# Exploring an antibody interface with an Rv3235 family protein

The target is an Rv3235 family protein from Dermatophilus congolensis: TTATRPTEPEILPPAENYVGRLAVTLFEVLRGRRPLSTLARFVSPKIHGSLDRRRHRAGSTMKIKPVRLRTVVGSTPKNGTYDAAVILEEEGIIHTMALRITQNRGRWIVTELYLD

The starting antibody Fv, numbered sequentially along each chain, is: VH: EVQLVESGGGLVQPGGSLRLSCAASGFYFSTYSMNWVRQAPGKGLEWVGEIKDELNSYTTHYAESVKGRFTISRDDSKNSLYLQMNSLKTEDTAVYYCARMINKDLNGRYSKLYFDPWGQGTTVTVSS VL: DIVMTQTPLSLSVTPGQPASISCKSSQSLVDSNGNTLLNWVLQKPGQSPQRLIYEASNRASGVPDRFSGSGSGTDFTLKISRVEAEDVGVYYCMQLLGLKTFGQGTKLEIK

This is the structural model for those sequences.
Amino acid sequence: TTATRPTEPEILPPAENYVGRLAVTLFEVLRGRRPLSTLARFVSPKIHGSLDRRRHRAGSTMKIKPVRLRTVVGSTPKNGTYDAAVILEEEGIIHTMALRITQNRGRWIVTELYLD
Amino acid sequence: EVQLVESGGGLVQPGGSLRLSCAASGFYFSTYSMNWVRQAPGKGLEWVGEIKDELNSYTTHYAESVKGRFTISRDDSKNSLYLQMNSLKTEDTAVYYCARMINKDLNGRYSKLYFDPWGQGTTVTVSS
Amino acid sequence: DIVMTQTPLSLSVTPGQPASISCKSSQSLVDSNGNTLLNWVLQKPGQSPQRLIYEASNRASGVPDRFSGSGSGTDFTLKISRVEAEDVGVYYCMQLLGLKTFGQGTKLEIK
């Protein structure tokens, strides 16, 4: 039986309401607090490789510190694409992340990433 | 077009088990946190628990009244949310609703939270 | 758990007259970023609950402007400036700061 195909398009959350969650998660991976594998379906292969090269692999020496999302500023340069500058705070220090997310097969996918 | 439909309710004796399902359509299920809320006959609403989305590793949280007896799970490939209820008690008698959590927050703050939509509910009766 | 207390528990209003519902929380609902995590939910007779107000004072999409929410910290109010027949139902406040909890509900009826 093959009758279970959806008949209506599914709706992703608006990019501006989602990109901040992605940014925090990316930062946590970079700090070694979250496995890179948890982002495998949310980043392009290029970004996956970049994260793997740049991330801190420290174990027991890493302190668990909260990362706070301070600001997201962004725009839609074309349909299905959102560019954002994201301000994060860790231990009182401000960090800036610029990223592009692109709609692909039911997910927002990080396709460009620029750090401090 | 966005819909949530619960099923699996019925009559069960104390100590028994039931599994409720919530079928979602019209949205990308894997990107939303989901909740169960119940309402005993003639009473108010009571939150049962939640399961977070894929990006937040499907973390679950439960009301104290059901912790250890109820388990929330989801299958994103089937757009389905589940509530496994074990060791049922008469006070678990209620209409059970599933609800999608909305987070509408410009600038990335996680402050504009509400449930939308709610399902139509499925009735669980635990009778001694 | 954060306890939510609503008053009154029942309200009977002549159409066109205002209505006011109070909700108090056992602790502040303001988070570390200054957001107030308080919702109002309406359940009309025979229906599932539906969204009404989020963040204490913001109307959800499709909610008429005769509904308004106010309050801060621990004391919250929902007002209906002119009650209409379609407003009949049970109104719940709900906090989302911790594990979610509802008030007891306020039943609104038309005289």
């Amino acid at each position: 039986t093959t009758a279970t195909r959806p008949t209506e398009p599914e709706i992703l959350p608006p990019a501006e309401n989602y990109v901040g969650r992605l940014a925090v998660t990316l930062f946590e991976v970079l700090r070694g607090r979250r496995p890179l594998s948890t982002l495998a379906r949310f980043v392009s292969p290029k970004i996956h490789g970049s994260l793997d090269r740049r991330r801190h692999r420290a174990g027991s020496t890493m302190k668990i510190k909260p990362v706070r999302l301070r600001t997201v500023v962004g725009s839609t340069p074309k349909n299905g694409t959102y560019d954002a500058a994201v301000i994060l705070e860790e231990e009182g220090i401000i960090h800036t992340m610029a990223l592009r997310i692109t709609q692909n097969r039911g997910r927002w996918i990080v396709t460009e990433l620029y750090l401090d | 077009e966005v819909q949530l439909v619960e099923s699996g309710g019925g009559l069960v004796q104390p100590g028994g088990s039931l599994r409720l399902s919530c079928a979602a359509s019209g949205f990308y299920f894997s990107t939303y946190s989901m909740n169960w809320v119940r309402q005993a006959p003639g009473k108010g609403l009571e939150w049962v628990g939640e399961i977070k989305d894929e990006l937040n590793s499907y973390t679950t949280h439960y009301a104290e009244s059901v912790k250890g007896r109820f388990t929330i799970s989801r299958d994103d490939s089937k757009n389905s949310l589940y509530l496994q209820m074990n060791s049922l008690k008469t006070e678990d008698t209620a209409v059970y609703y599933c609800a999608r959590m909305i987070n509408k927050d410009l600038n990335g703050r996680y402050s504009k939270l509400y449930f939308d939509p709610w399902g139509q509910g499925t009735t669980v009766t635990v009778s001694s | 758990d954060i306890v939510m207390t609503q008053t009154p528990l029942s309200l009977s209003v002549t159409p066109g007259q205002p209505a006011s519902i109070s909700c108090k929380s056992s602790q502040s609902l303001v988070d570390s970023n200054g957001n107030t995590l308080l919702n109002w939910v309406l359940q009309k007779p025979g229906q599932s609950p539906q969204r009404l107000i989020y963040e204490a004072s913001n109307r959800a999409s499709g909610v008429p402007d005769r509904f308004s929410g106010s309050g801060s910290g621990t004391d919250f109010t929902l007002k209906i400036s002119r009650v209409e027949a379609e407003d009949v139902g049970v109104y719940y406040c709900m906090q989302l700061l911790g594990l979610k909890t509802f008030g007891q509900g306020t039943k609104l009826e038309i005289k």

All structures and binding changes described here are computational predictions, not experimental observations.

## 1. What do heavy-chain T31Y and S57I do alongside light-chain S61T?

They bring a predicted gain, and this candidate becomes the running best. In CDR-H1, heavy-chain T31 rests only against target P13. Tyrosine also reaches target L12, Y18 and R107, and hydrogen-bonds to the backbone of target W108. In CDR-H2, heavy-chain position 57 trades a faint contact with target R34 for packing against target T38.

Light-chain position 61 has no lasting contact before or after. The heavy-chain replacements probably help by covering more of the target, though their shares cannot be separated here.

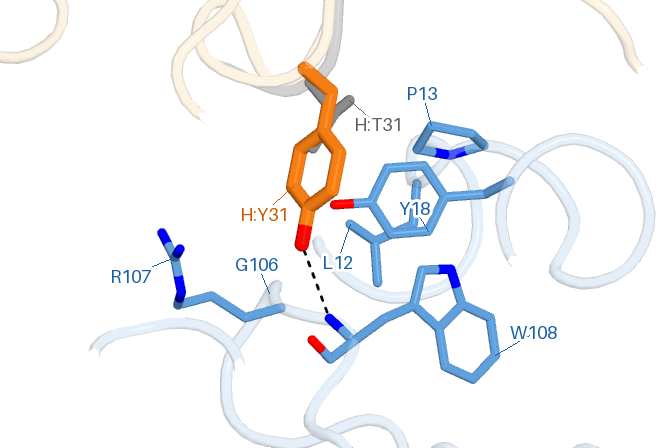
Heavy-chain T31Y, with the old side chain in gray, the new one in orange, and target residues including L12, P13, Y18 and W108 in blue. Throughout, dashed lines are the polar contacts of just the one model drawn; only those that persist from model to model count as bonds in the text.

## 2. How do heavy-chain Y31V and E54N fare?

The candidate ranks far worse, with no reliable placement on the target. In the running best, heavy-chain E54 forms salt bridges with target R41 and R107 and lies against target F42. Asparagine is shorter and uncharged, while valine lacks the ring and hydroxyl of heavy-chain Y31. Either replacement could be responsible.

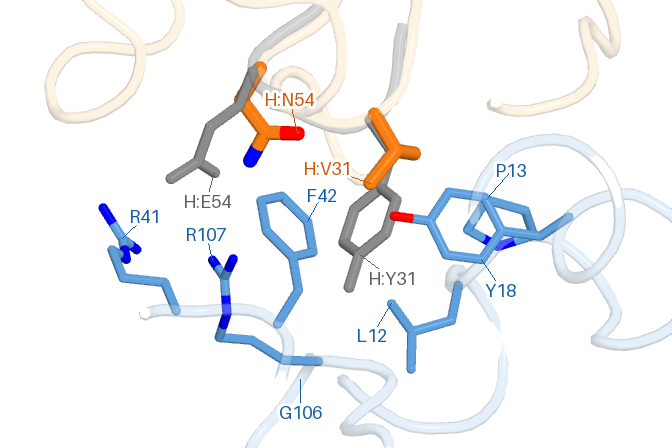
Heavy-chain Y31V and E54N, overlaid on the earlier pose near target P13, Y18, R41 and R107.

## 3. What follows from heavy-chain E54I and R109Y?

A large predicted loss follows, and the binding geometry becomes uncertain. Isoleucine cannot pair with target R41 and R107 as glutamate does. Heavy-chain R109, in CDR-H3, only grazes target R70 beforehand, so the missing negative charge is the likelier cause.

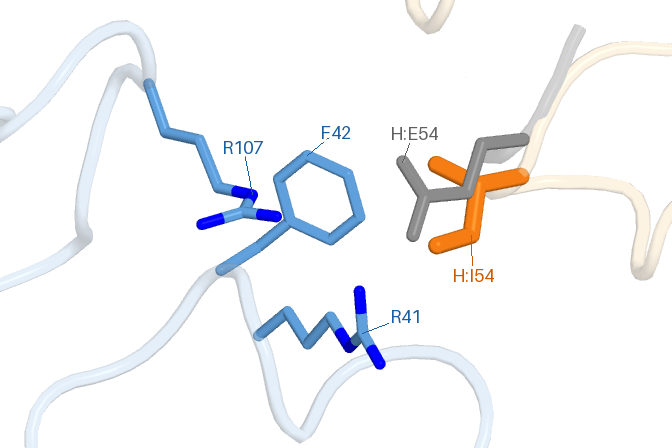
Heavy-chain E54I beside target R41, F42 and R107.

## 4. Where do heavy-chain Y31T and N103D rank?

They rank far worse than the running best, leaving no trustworthy pose. Returning to threonine removes the ring that lies against target L12, P13, Y18 and R107. Heavy-chain N103 merely brushes target N17, which points toward the tyrosine, although the added charge may also matter.

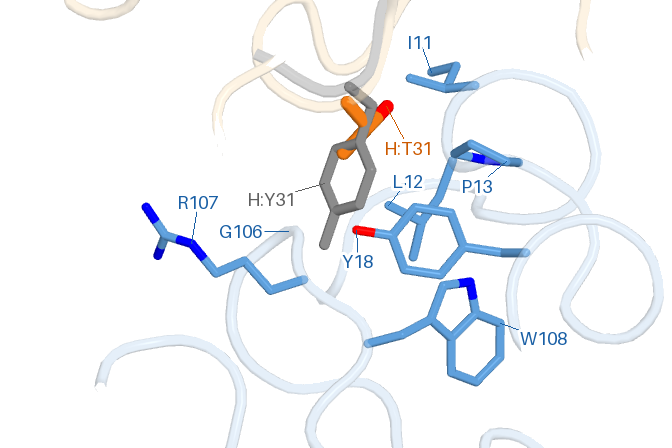
Heavy-chain Y31T among target L12, P13, Y18 and W108.

## 5. What happens with heavy-chain Y32L and E54W?

The predicted loss is large, and no dependable complex emerges. Heavy-chain Y32 has only marginal contact with target P13, whereas heavy-chain E54 is paired with the target's arginines. Tryptophan removes that charge and adds bulk that may not fit beside target F42.

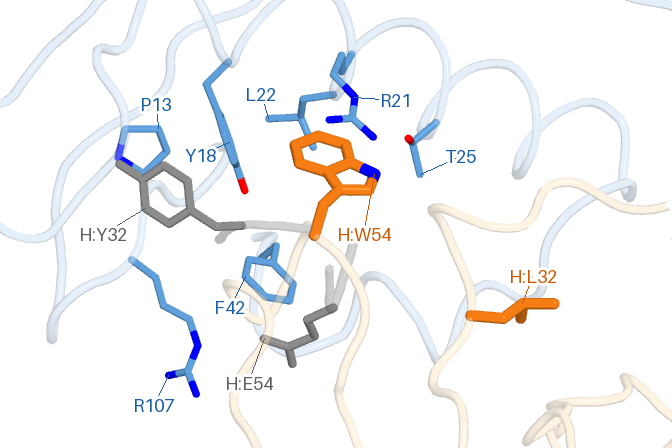
Heavy-chain E54W and Y32L with target P13, Y18, F42 and R107.

## 6. What is the effect of heavy-chain Y32F and N103G?

This candidate ranks far worse and cannot be placed with confidence. The original residues only skim target P13 and N17, respectively, so the contacts do not explain the result. Glycine might loosen CDR-H3, or the tyrosine hydroxyl might support the antibody's own structure.

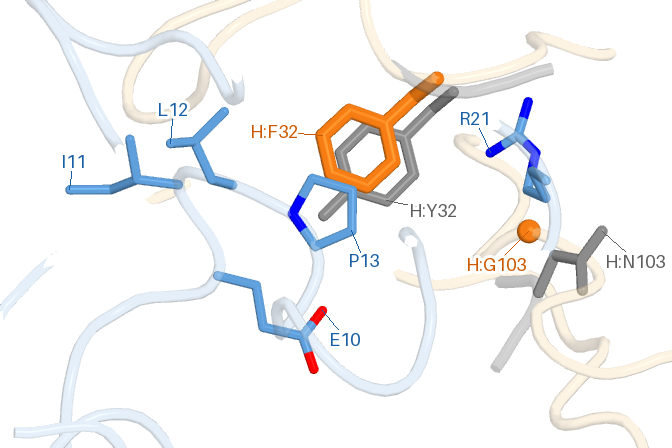
Heavy-chain Y32F and N103G near target L12, P13 and R21.

## 7. How do heavy-chain E54N, I57Y and N103G combine?

Together they give a large predicted loss and an unresolved pose. The charge facing target R41 and R107 disappears, a broad ring replaces the isoleucine against target T38, and glycine enters near target N17. Heavy-chain E54N and N103G have each appeared in a poorly ranked candidate already, but neither is tested alone.

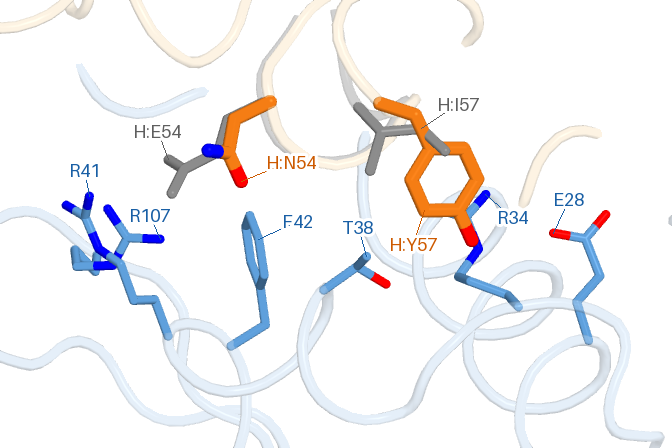
Heavy-chain E54N and I57Y, superimposed on the earlier pose beside target R34, T38, R41 and R107.

## 8. What comes of heavy-chain G26I, L55I and D105M?

The design ranks far worse, with no convincing docked arrangement. In the running best, heavy-chain L55 nestles among target Y18, R21, L22, T25 and F42, and its backbone hydrogen-bonds to target R34. Isoleucine is similarly hydrophobic but branches closer to the backbone, which may spoil that fit.

Heavy-chain G26 and D105 have just glancing contacts with target I11 and N17, though replacing them could alter their loops.

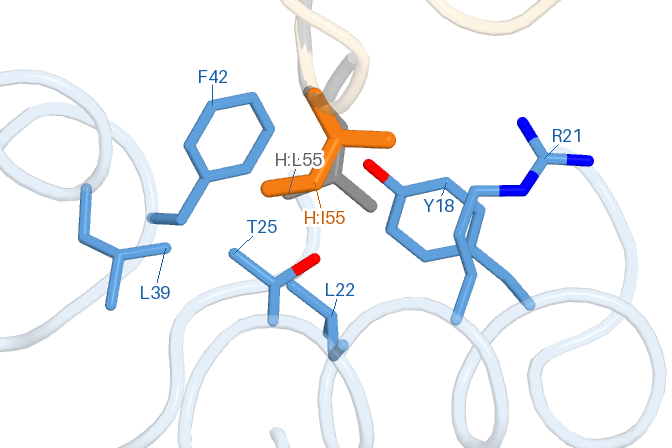
Heavy-chain L55I among target Y18, R21, L22, T25 and F42.

## 9. How does the design respond to heavy-chain Y31F and E54D?

It shows a large predicted loss, and its position on the target is uncertain. Phenylalanine keeps the ring but has no hydroxyl to offer the backbone of target W108. Aspartate keeps the charge but is one carbon shorter, perhaps too short to span target R41 and R107. Even conservative replacements can disrupt interactions that depend on exact reach.

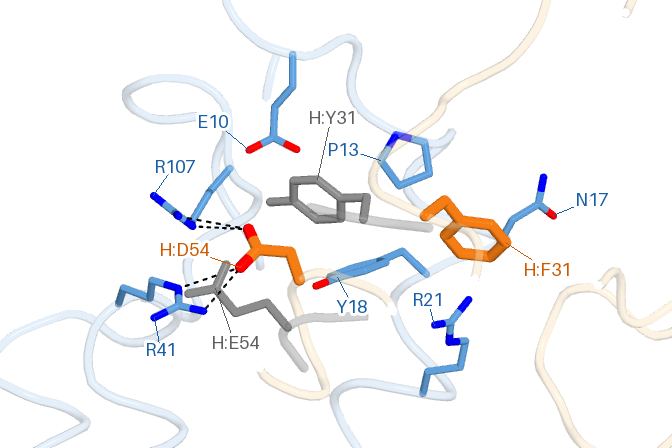
Heavy-chain Y31F and E54D with target P13, Y18, R41 and R107.

## 10. What do heavy-chain L106N and G108L bring?

The candidate ranks about the same, so the running best stays. In CDR-H3, heavy-chain position 106 goes from brushing target N17 to also brushing target E16 and L69. Heavy-chain position 108 adds a light touch on target R70 to that on L69. These contacts all remain tenuous, which may explain the tolerance.

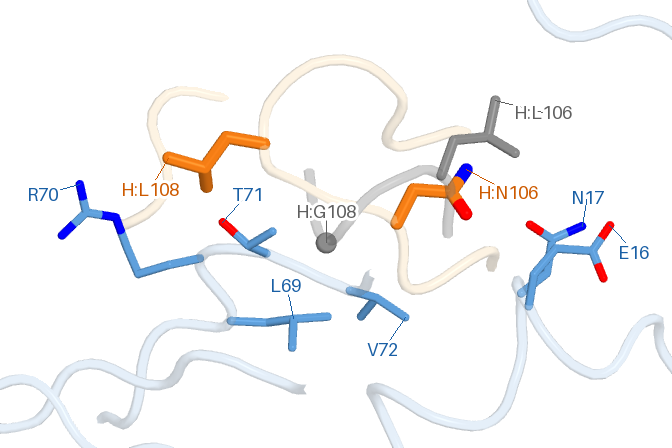
Heavy-chain L106N and G108L near target E16, N17, L69 and R70.

## 11. How do heavy-chain Y31T and K104Q compare with the running best?

They rank far worse and yield no credible pose. Heavy-chain K104 has no persistent target contact in the running best, so suspicion falls on losing the tyrosine's packing and its bond to target W108. Still, the starting design docks with threonine here, so the lysine replacement may contribute.

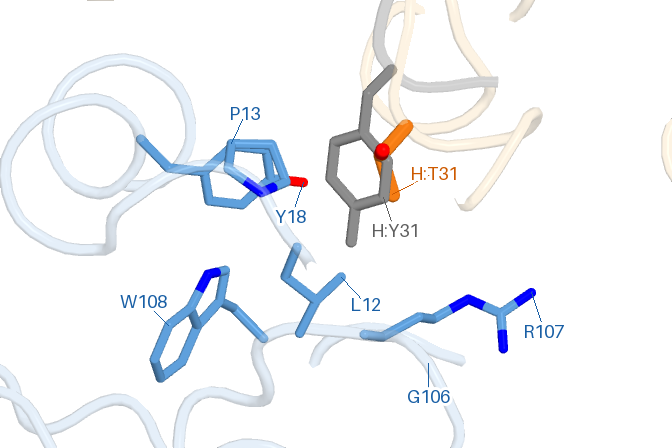
Heavy-chain Y31T beside target P13, Y18, R107 and W108.

## 12. What results from heavy-chain Y31I and I57L?

The result is a predicted loss, with a shifted pose. Heavy-chain I31 still meets target P13 and Y18 and gains a backbone hydrogen bond to target R21, but gives up the contacts with target L12, R107 and W108. Heavy-chain L57 sits against target T38 as isoleucine does, so the missing tyrosine is the more plausible cause.

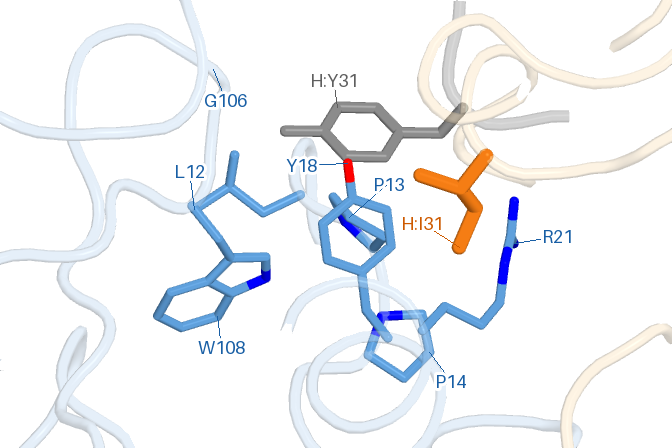
Heavy-chain Y31I with target L12, P13, Y18, R21 and W108.

## 13. Where do heavy-chain Y28N and N56D leave the design?

It ranks better, and both replacements enter the running best. Like the tyrosine before it, heavy-chain N28 lies against target I11 and L12. It also hydrogen-bonds to the backbone of target G106 and recovers a backbone-to-backbone bond with target I11 seen in the starting design. Heavy-chain D56 turns a passing contact with target R21 into a salt bridge.

As the pose shifts, heavy-chain E54 settles against target R41 and the backbone of heavy-chain D105 bonds to target N17. The gain could reflect the new polar pairings, the repositioning or both.

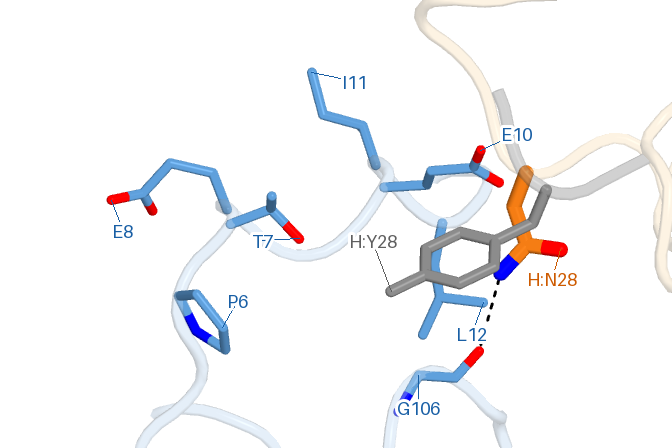
Heavy-chain Y28N near target E10, I11, L12 and G106.

## 14. What happens with heavy-chain N28G and D56I?

A predicted gain makes this candidate the running best. Heavy-chain G28 keeps only the backbone bond to target I11, and heavy-chain I56 gives up the salt bridge, just grazing target R21 and T25. The newly acquired contacts of heavy-chain E54 and D105 also vanish.

Those losses do not explain a better rank, but the pose moves again. The backbones of heavy-chain F29 and S30 now hydrogen-bond to target E10, and heavy-chain S30 rests on target P6. Small, flexible glycine may let CDR-H1 fit more closely along this target loop, although its effect is not isolated.

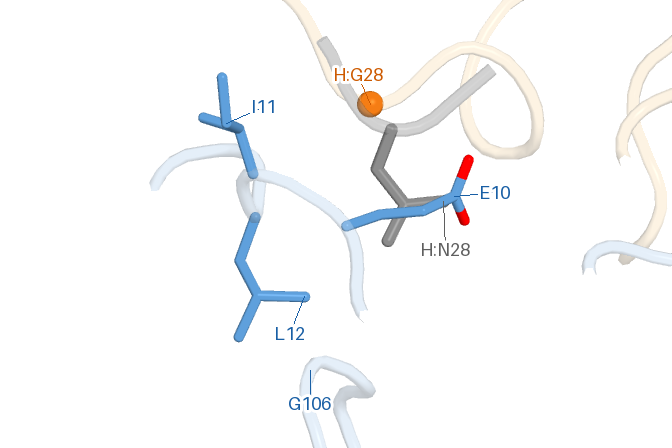
Heavy-chain N28G beside target E10, I11, L12 and G106.

## 15. How do heavy-chain S30R and E54D fare?

They rank far worse, without a reliable pose. Heavy-chain S30 fits against target P6 and E10, where arginine may be too large despite its complementary charge. Aspartate again shortens the reach toward target R41 and R107. Either could undermine the interface.

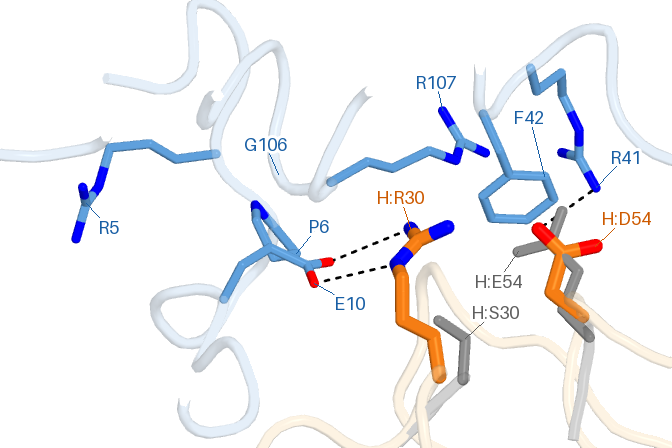
Heavy-chain E54D and S30R with target P6, E10, R41 and R107.

## 16. What is the effect of heavy-chain G26V, Y32I and Y110E?

The effect is a large predicted loss. Heavy-chain G26 and Y32 only skim target I11 and P13 beforehand, and neither heavy-chain Y110 nor any of the new residues holds a stable contact.

The pose shifts, however. Heavy-chain N107 gains contact with target V72, and heavy-chain R109 with target L69 and R70. Meanwhile, heavy-chain G28 and F29 lose their bonds to target I11 and E10, and heavy-chain S30 leaves target P6. The added CDR-H3 contacts apparently cannot make up for the disturbed CDR-H1.

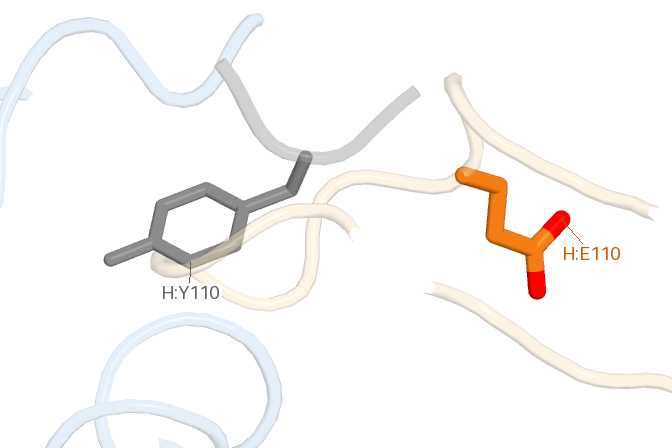
Heavy-chain Y110E, with the old binder overlaid on the new pose and no target residue close enough to draw.

## What does this target want from a binder?

Candidate 14 is the overall best and ranks far better than the start, with a confidently predicted interface. It carries heavy-chain Y28G, T31Y, N56I and S57I, plus light-chain S61T.

Its sequence is: VH: EVQLVESGGGLVQPGGSLRLSCAASGFGFSYYSMNWVRQAPGKGLEWVGEIKDELIIYTTHYAESVKGRFTISRDDSKNSLYLQMNSLKTEDTAVYYCARMINKDLNGRYSKLYFDPWGQGTTVTVSS VL: DIVMTQTPLSLSVTPGQPASISCKSSQSLVDSNGNTLLNWVLQKPGQSPQRLIYEASNRATGVPDRFSGSGSGTDFTLKISRVEAEDVGVYYCMQLLGLKTFGQGTKLEIK

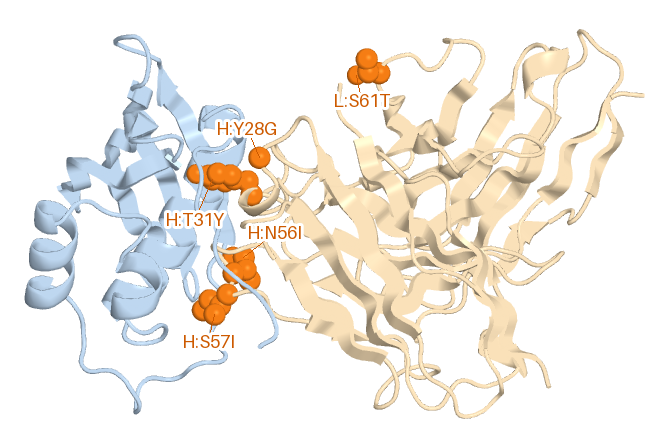
The final complex, with the target in pale blue, the binder in pale orange and side chains that differ from the start as orange spheres.

The predictions favor an interface centered on heavy-chain positions 31, 54 and 55. At 31, they favor tyrosine, with a ring to cover target L12, P13 and Y18 and a hydroxyl for the backbone of target W108. At 54, they favor glutamate, whose charge and length suit target R41 and R107. At 55, on thinner evidence, they favor leucine in the patch around target Y18, L22 and F42.

Around this core, heavy-chain D53 pairs with target R21, and heavy-chain I57 lies against target R34 and T38. Small residues at heavy-chain 28 and 30 appear to suit backbone bonding with target I11 and E10. The final model also lays heavy-chain framework residues S73 to D76 and S77 along target T2 to T7, with heavy-chain K104 meeting target N17 and light-chain S32 bonding to target R68.

Because every candidate combines replacements, these preferences remain inferences. The predictions argue against replacing heavy-chain Y31, E54 or L55, even with close relatives, and against assuming that lightly contacting residues such as heavy-chain G26, Y32 and N103 are free to change. They favor keeping the core intact and CDR-H1 close to the target, even at the cost of a salt bridge at heavy-chain 56.